The target is a PilT-like protein from an unclassified Candidatus Nitrotoga.

Target sequence: MIYLDTSFLTPLFREEATSAKVAEFLSQQAADTLAVSKWASIEFASLTSRDVRVNALTASQGHRLIAEFDLMVAISLVVLNPDANDFDLAQKYVTNFATQLRGPDALHLAVAHNNGMEFIATLDNRMLSAAKKLKVSARRVIS

Starting binder sequence: MSGLERFLYKIYPRIKKRDPEAYEKAKKVLKSFGISDEEIKKVDALIDSGKDKEAREYLKKLLQ

Predicted structure:
Amino acid sequence: MIYLDTSFLTPLFREEATSAKVAEFLSQQAADTLAVSKWASIEFASLTSRDVRVNALTASQGHRLIAEFDLMVAISLVVLNPDANDFDLAQKYVTNFATQLRGPDALHLAVAHNNGMEFIATLDNRMLSAAKKLKVSARRVIS
Amino acid sequence: MSGLERFLYKIYPRIKKRDPEAYEKAKKVLKSFGISDEEIKKVDALIDSGKDKEAREYLKKLLQ
């Protein structure tokens, strides 16, 4: 089972150079092999809220993107709900100061590790670097 | 076409066959892209006839 962080999902909803490759990778995966954290819903909503506040999107566009994200998650992904063990492990990860890890990214790593995910699919180079230092499997999976 | 649209037209036949709840939600997403109930019925008929490739191509055209 592959864990998807918010950076890997975002190109499905906001046009980027990686959008076509992300959609192709995800469509090739077998049913029930893709997981996301409930935390990603908050991160995507937060990114969208910021884009509306800085006039990169209208309010209507922002609401539509959040609705599309929620529906894609509901129809296609296994949702993992973070628990106390995940927050405890995320705290340990962020306390490893050499990783320069932030709390939101540490929670992704913790949830993926505690749920036995094969790897984290991410487009965030900081996540890839931190995962390597923590010996948590993370991959870009697209070029 | 958005990354979500590219993803959705490819996986829609699988969703329809597998999960009635996910199928209803997927139809709601297609309607949000402007696809009509009649067009969805045509896509579904192709899938029910075992013509998944044709269903994906028709749905792809509707999203363009």

Every structure and binding outcome here is a computer prediction, and none has been measured in the laboratory.

## Step 1: positions 4, 14 and 18

Changing the binder's leucine 4 to phenylalanine, arginine 14 to valine and arginine 18 to tyrosine gives a predicted loss. In the starting design, Leu4 rests against target Phe13, Glu68 and Met72, Arg14 hydrogen-bonds to the backbone of target Gln29, and Arg18 forms a salt bridge with target Asp32. The variant cannot be placed reliably, so the cause is uncertain, though neither valine nor tyrosine can reproduce the arginine interactions. The starting design is kept.

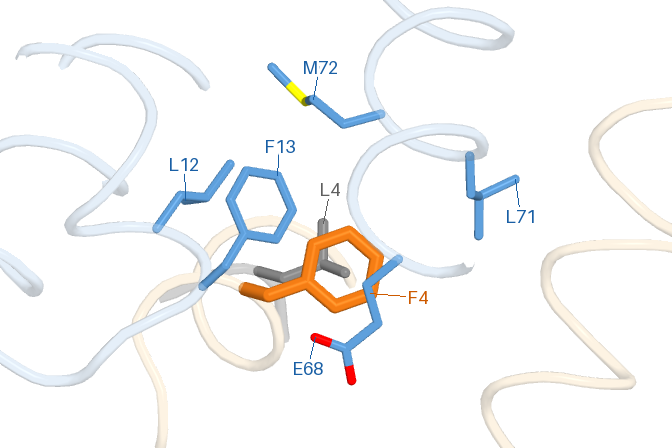
Leucine 4 to phenylalanine near target Phe13, Glu68 and Met72, with the old side chain gray, the new one orange and target residues blue. Here and below, any dashes link polar atoms that lie close in one sampled model; the description keeps to bonds found in a majority of the models.

## Step 2: position 32

Serine 32 to leucine, in the binder's second helix, outperforms the starting design in silico. The serine has no lasting contact, whereas Leu32 makes a backbone hydrogen bond with target Arg64, and binder Phe7 now also reaches target Ala23. Leucine favors helices more than serine does, so it may steady this segment against the target. This becomes the best design so far.

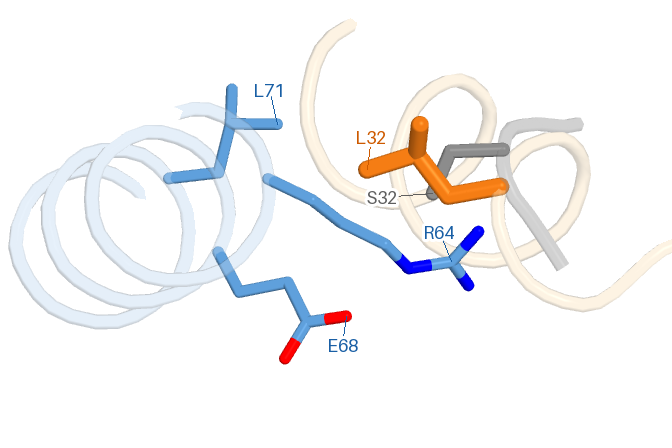
Serine 32 to leucine, with target Arg64, Glu68 and Leu71.

## Step 3: positions 7 and 10

Phenylalanine 7 to serine with lysine 10 to arginine, both in the first helix, is strongly disfavored by the calculation. Binder Phe7 covers target Ala23, Leu26, Ser27, Met72 and Ser76, while Lys10 pairs with target Glu24. No dependable complex emerges for the variant, which is dropped. Arginine preserves the positive charge, so the likelier problem is that serine leaves a largely nonpolar patch unfilled.

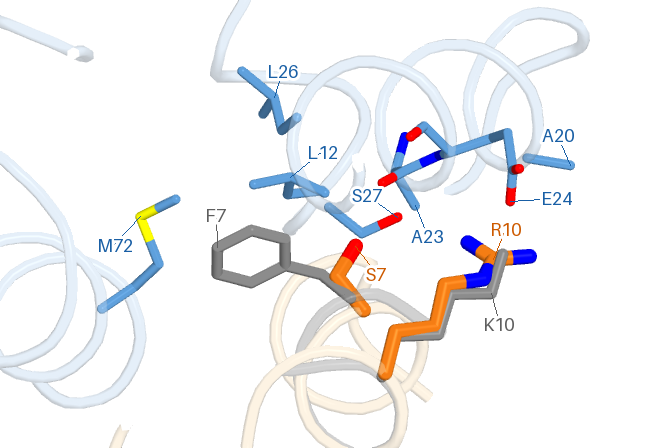
Phenylalanine 7 to serine and lysine 10 to arginine, overlaid on the earlier pose near target Glu24, Leu26, Ser27 and Met72.

## Step 4: positions 6 and 7

Arginine 6 to glutamate with phenylalanine 7 to tryptophan underperforms in silico. Trp7 keeps the phenylalanine's contacts and adds target Ile75. However, reversing the charge at position 6 removes a salt bridge to target Glu15, and binder Arg18 loses its bridge to target Asp32. These losses may outweigh the larger ring's reach, or the ring may itself fit poorly. Neither substitution is kept.

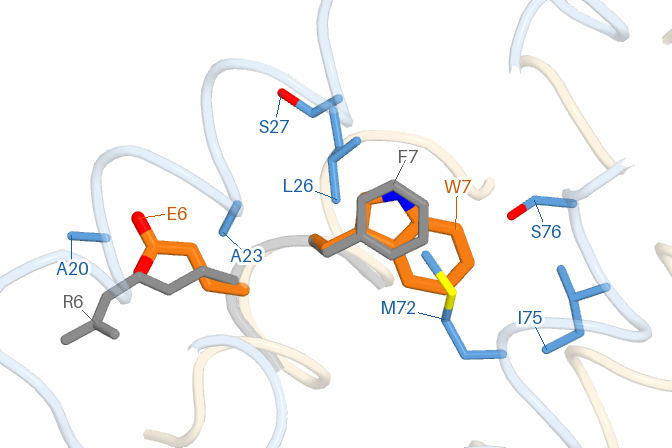
Phenylalanine 7 to tryptophan and arginine 6 to glutamate, with target Ala20, Ala23, Met72 and Ile75.

## Step 5: positions 14 and 26

A large predicted loss follows arginine 14 to glutamate with alanine 26 to glutamate, and both are discarded. The variant has no trustworthy placement, so any explanation is tentative. Glutamate cannot donate the hydrogen bond that binder Arg14 offers the backbone of target Gln29. Binder Ala26 grazes target Ile75, a nonpolar neighbor poorly suited to a charged group.

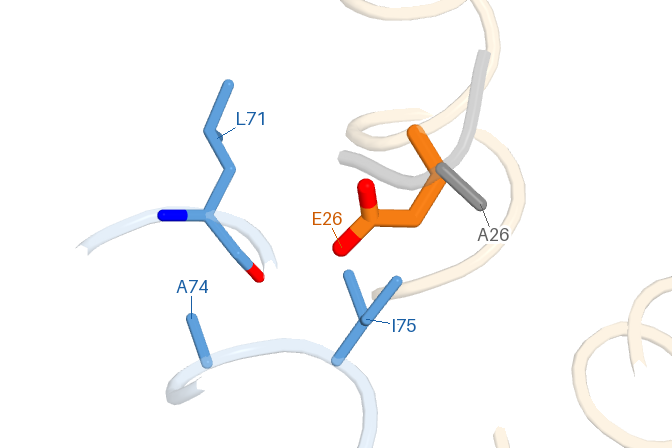
Alanine 26 to glutamate, overlaid on the earlier pose beside target Leu71, Ala74 and Ile75.

## Step 6: positions 15 and 56

Isoleucine 15 to valine with arginine 56 to lysine is favored by the calculation, and both substitutions stay. Binder residue 15 only brushes target Ile75 before and after, and residue 56, in the fourth helix, has no steady partner on the target. Elsewhere, binder Gly3 gains a backbone hydrogen bond to target Glu15, while Lys25 loses touch with target Ile75. The contacts do not clearly explain the gain.

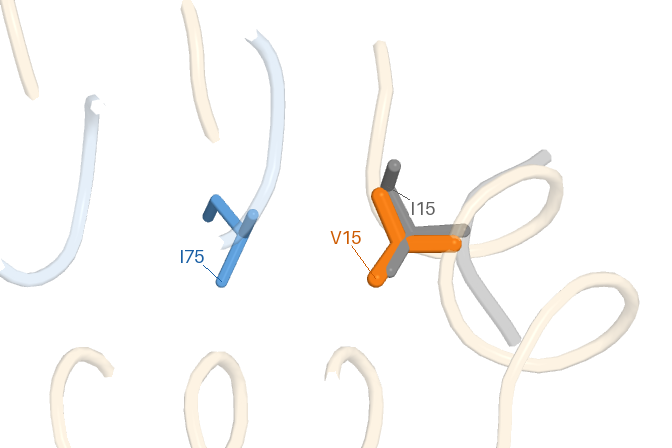
Isoleucine 15 to valine beside target Ile75.

## Step 7: positions 4, 22 and 25

Leucine 4 to phenylalanine, alanine 22 to arginine and lysine 25 to tyrosine together bring a predicted gain and enter the best design so far. Binder Phe4 keeps the leucine's contacts and now also presses against target Leu12. Tyr25 lies on target Leu71 and Ala74, as the lysine did.

The biggest contact change is at position 22, where alanine only skims target Ile75. Arg22 replaces binder Arg18 as the salt-bridge partner of target Asp32 and hydrogen-bonds to the backbone of target Ala74, Ile75 and Leu77. Exposed carbonyls at a helix end suit arginine well, although its contribution is not isolated. Phe4's presence here suggests that the arginine replacements caused the loss in step 1.

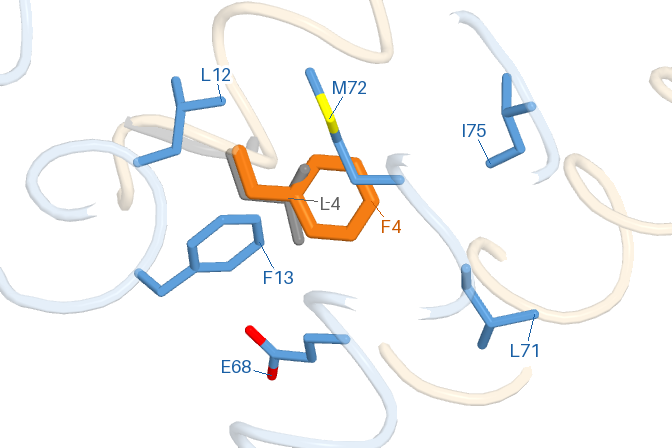
Leucine 4 to phenylalanine among target Leu12, Phe13, Glu68 and Met72.

## Step 8: positions 7 and 49

The calculation disfavors phenylalanine 7 to histidine with serine 49 to glutamine, so neither is retained. Binder His7 still meets target Leu26 and Met72 and adds hydrogen bonds to target Ser27 and Ser76. However, binder Val15 leaves target Ile75, Arg18 leaves target Ala31, and Arg22 loses its bond to target Ala74. The new polar bonds may not repay these losses. Position 49, in the third helix, stays clear of the target.

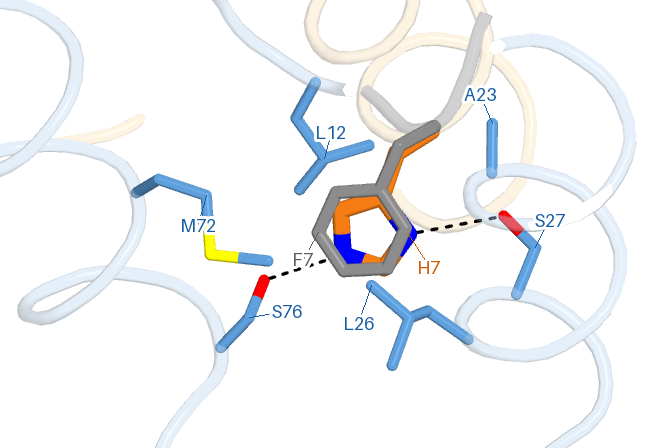
Phenylalanine 7 to histidine, with target Leu26, Ser27, Met72 and Ser76.

## Step 9: position 2

Serine 2 to valine underperforms by a wide margin in silico and is dropped. Binder Ser2 lightly touches target Leu12 and Glu15, and valine retains only the latter contact, a change too small to explain the result. Serine often caps the start of a helix, so valine might unsettle the nearby backbone bond between binder Phe4 and target Leu12.

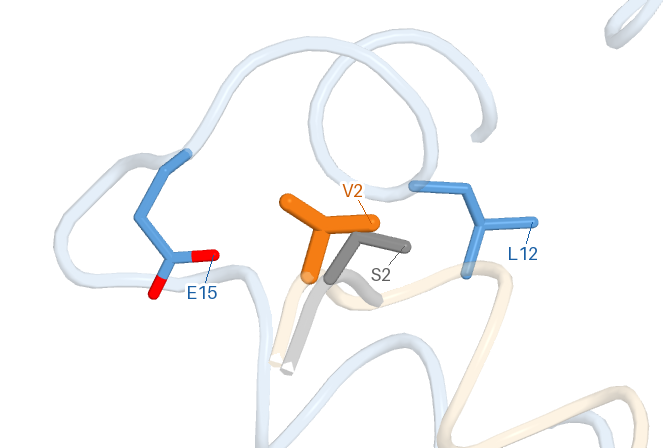
Serine 2 to valine near target Leu12 and Glu15.

## Step 10: positions 7, 14 and 43

Combining phenylalanine 7 to histidine, arginine 14 to glutamine and valine 43 to alanine produces a large predicted loss. Binder His7 reaches target Met72 and Ser76 but misses Leu26 and Ser27. Gln14 bonds to the backbone of target Ala31 instead of Gln29, and binder Phe4, Ile11 and Ala26 each give up a contact. Position 43 is off the interface, where a smaller side chain could loosen the binder's fold. The cause cannot be singled out, and nothing is kept.

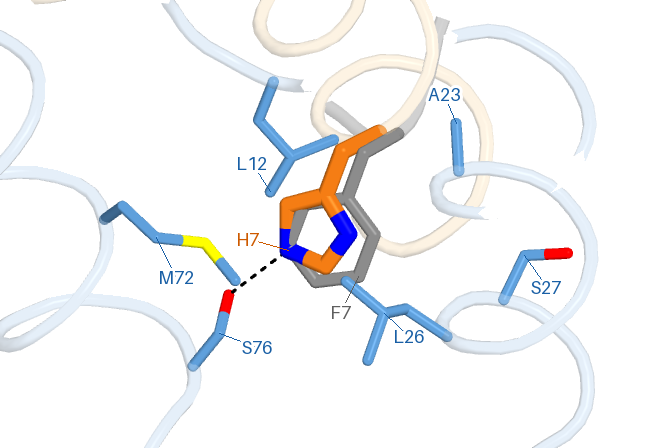
Phenylalanine 7 to histidine, shown with target Leu26, Ser27, Met72 and Ser76.

## Step 11: positions 6 and 18

Arginine 6 to valine with arginine 18 to tyrosine is disfavored by the calculation. Binder residue 6 shifts from target Ala20 to Ala23, and Tyr18 gives up the arginine's contact with target Ala31 without finding another. Binder Val15, Arg22 and Ala26 all lose interactions with target Ile75, although Phe4 gains one. Removing positive charge near target Glu15 and Asp32 may also hurt. Both arginines stay.

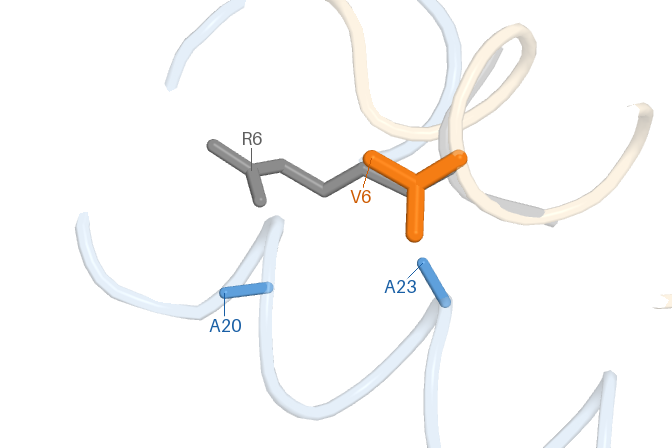
Arginine 6 to valine beside target Ala20 and Ala23.

## Step 12: positions 25, 32 and 35

Tyrosine 25 to phenylalanine, leucine 32 to serine and isoleucine 35 to valine underperform badly in silico and are set aside. Binder Phe25 keeps target Ala74 but loses Leu71. Ser32 loses the backbone bond to target Arg64 and scarcely reaches that residue, while loop position 35 remains out of contact. Given step 2, the return to serine probably accounts for part of the loss.

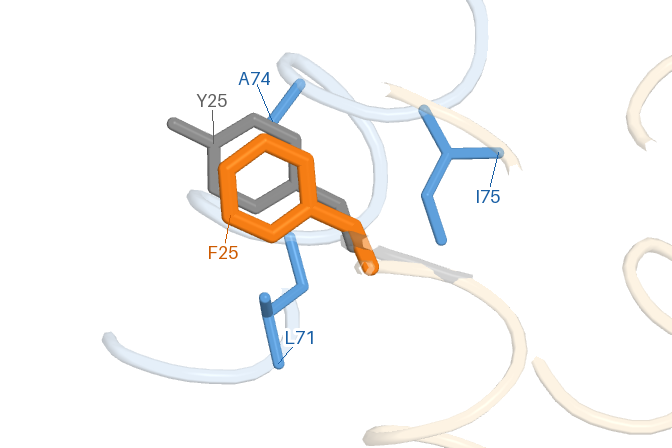
Tyrosine 25 to phenylalanine near target Leu71, Ala74 and Ile75.

## Step 13: position 7

Phenylalanine 7 to histidine on its own gives a predicted loss and is not adopted. Binder His7 again hydrogen-bonds to target Ser27 and Ser76, while Val15, Arg18 and Arg22 lose contact with target Ile75, Ala31 and Ser76, respectively. Histidine is therefore enough to explain the direction of step 8. In this setting, the cost of burying a more polar ring may exceed what its bonds return.

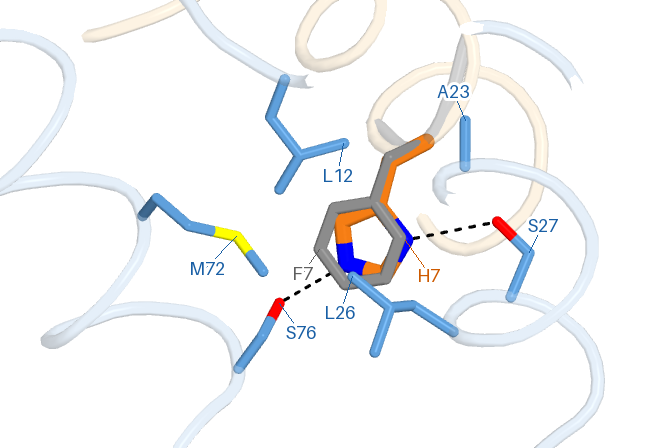
Phenylalanine 7 to histidine among target Leu26, Ser27, Met72 and Ser76.

## Step 14: positions 7 and 29

Phenylalanine 7 to histidine with valine 29 to alanine outperforms the best design so far in silico and replaces it. Binder His7 makes the same contacts as in step 13, and Ala29 keeps target Leu71 while releasing Ile75. Binder Phe4 now reaches both of those residues, and Gly3 gains a backbone bond with target Leu12.

Only Ala29 distinguishes this variant from the previous one, so it makes the difference when His7 is present. The smaller side chain may give Phe4 room to settle. Its effect alongside Phe7 is untested.

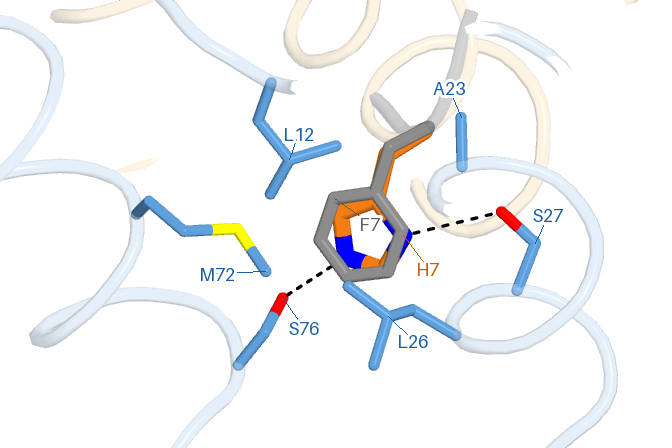
Phenylalanine 7 to histidine, with target Leu12, Leu26, Ser27, Met72 and Ser76.

## Step 15: positions 4 and 32

The calculation strongly disfavors phenylalanine 4 to tyrosine with leucine 32 to phenylalanine. Binder Tyr4 hydrogen-bonds to target Ser76 but no longer nestles against Leu12, Glu68 or Leu71, and binder His7 loses its close fit to target Met72 and Ser76. Phe32 spreads over target Ala67, Glu68 and Leu71 but forfeits the backbone bond to Arg64. The added bulk may disturb a snug arrangement, and neither substitution is kept.

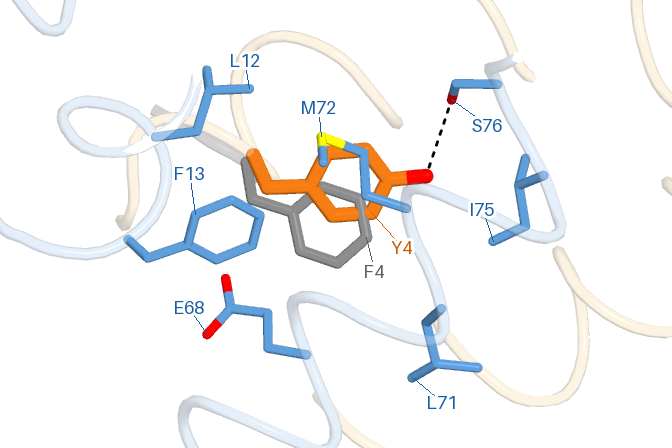
Phenylalanine 4 to tyrosine, with target Leu12, Phe13, Leu71, Met72 and Ser76.

## Step 16: position 10

Lysine 10 to arginine leaves predicted binding essentially unchanged, and lysine stays. Both long, positive side chains lie against target Ser27, while binder His7 trades its hydrogen bond with that serine for simple contact. This tolerance supports the idea that Ser7 caused the loss in step 3, although the surrounding design has changed.

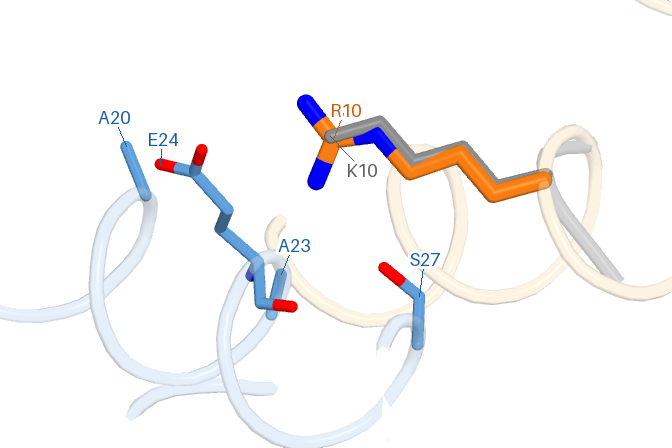
Lysine 10 to arginine near target Glu24 and Ser27.

## What the predictions favor

The best design overall comes from step 14 and far outperforms the starting design in silico, with a confidently predicted interface.

Final binder sequence: MSGFERHLYKIYPRVKKRDPERYEYAKKALKLFGISDEEIKKVDALIDSGKDKEAKEYLKKLLQ

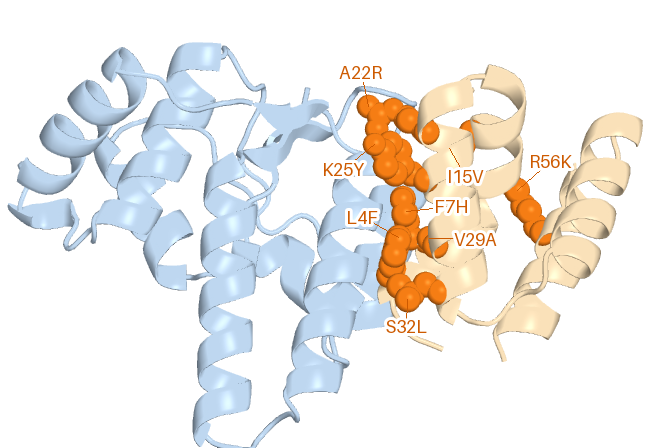
The final complex, with the target pale blue, the binder pale orange and side chains that differ from the start as orange spheres.

On the binder's first helix, the predictions favor a nonpolar side chain at position 4, here phenylalanine, against target Leu12, Phe13, Leu71, Met72 and Ile75, with backbone bonds from residues 3 and 4 to target Leu12. Position 7 suits a moderately sized ring between target Leu26, Ser27, Met72 and Ser76: phenylalanine, or histidine when paired with Ala29. Arg14 reaches the backbone of target Gln29, and position 10 accepts lysine or arginine.

On the second helix, the favored design places Arg22 at target Asp32 and the nearby backbone carbonyls. Tyr25 and the small Ala26 and Ala29 cover the nonpolar surface around target Leu71 and Ile75, and Leu32 meets target Arg64.

The clearest things to avoid are valine at binder position 2, serine at 32, and histidine at 7 while Val29 remains. Evidence from combined substitutions also argues against replacing Arg6, Arg14 or Arg18, putting serine or tryptophan at 7, placing a negative charge at 26, or enlarging positions 4 and 32 together to tyrosine and phenylalanine.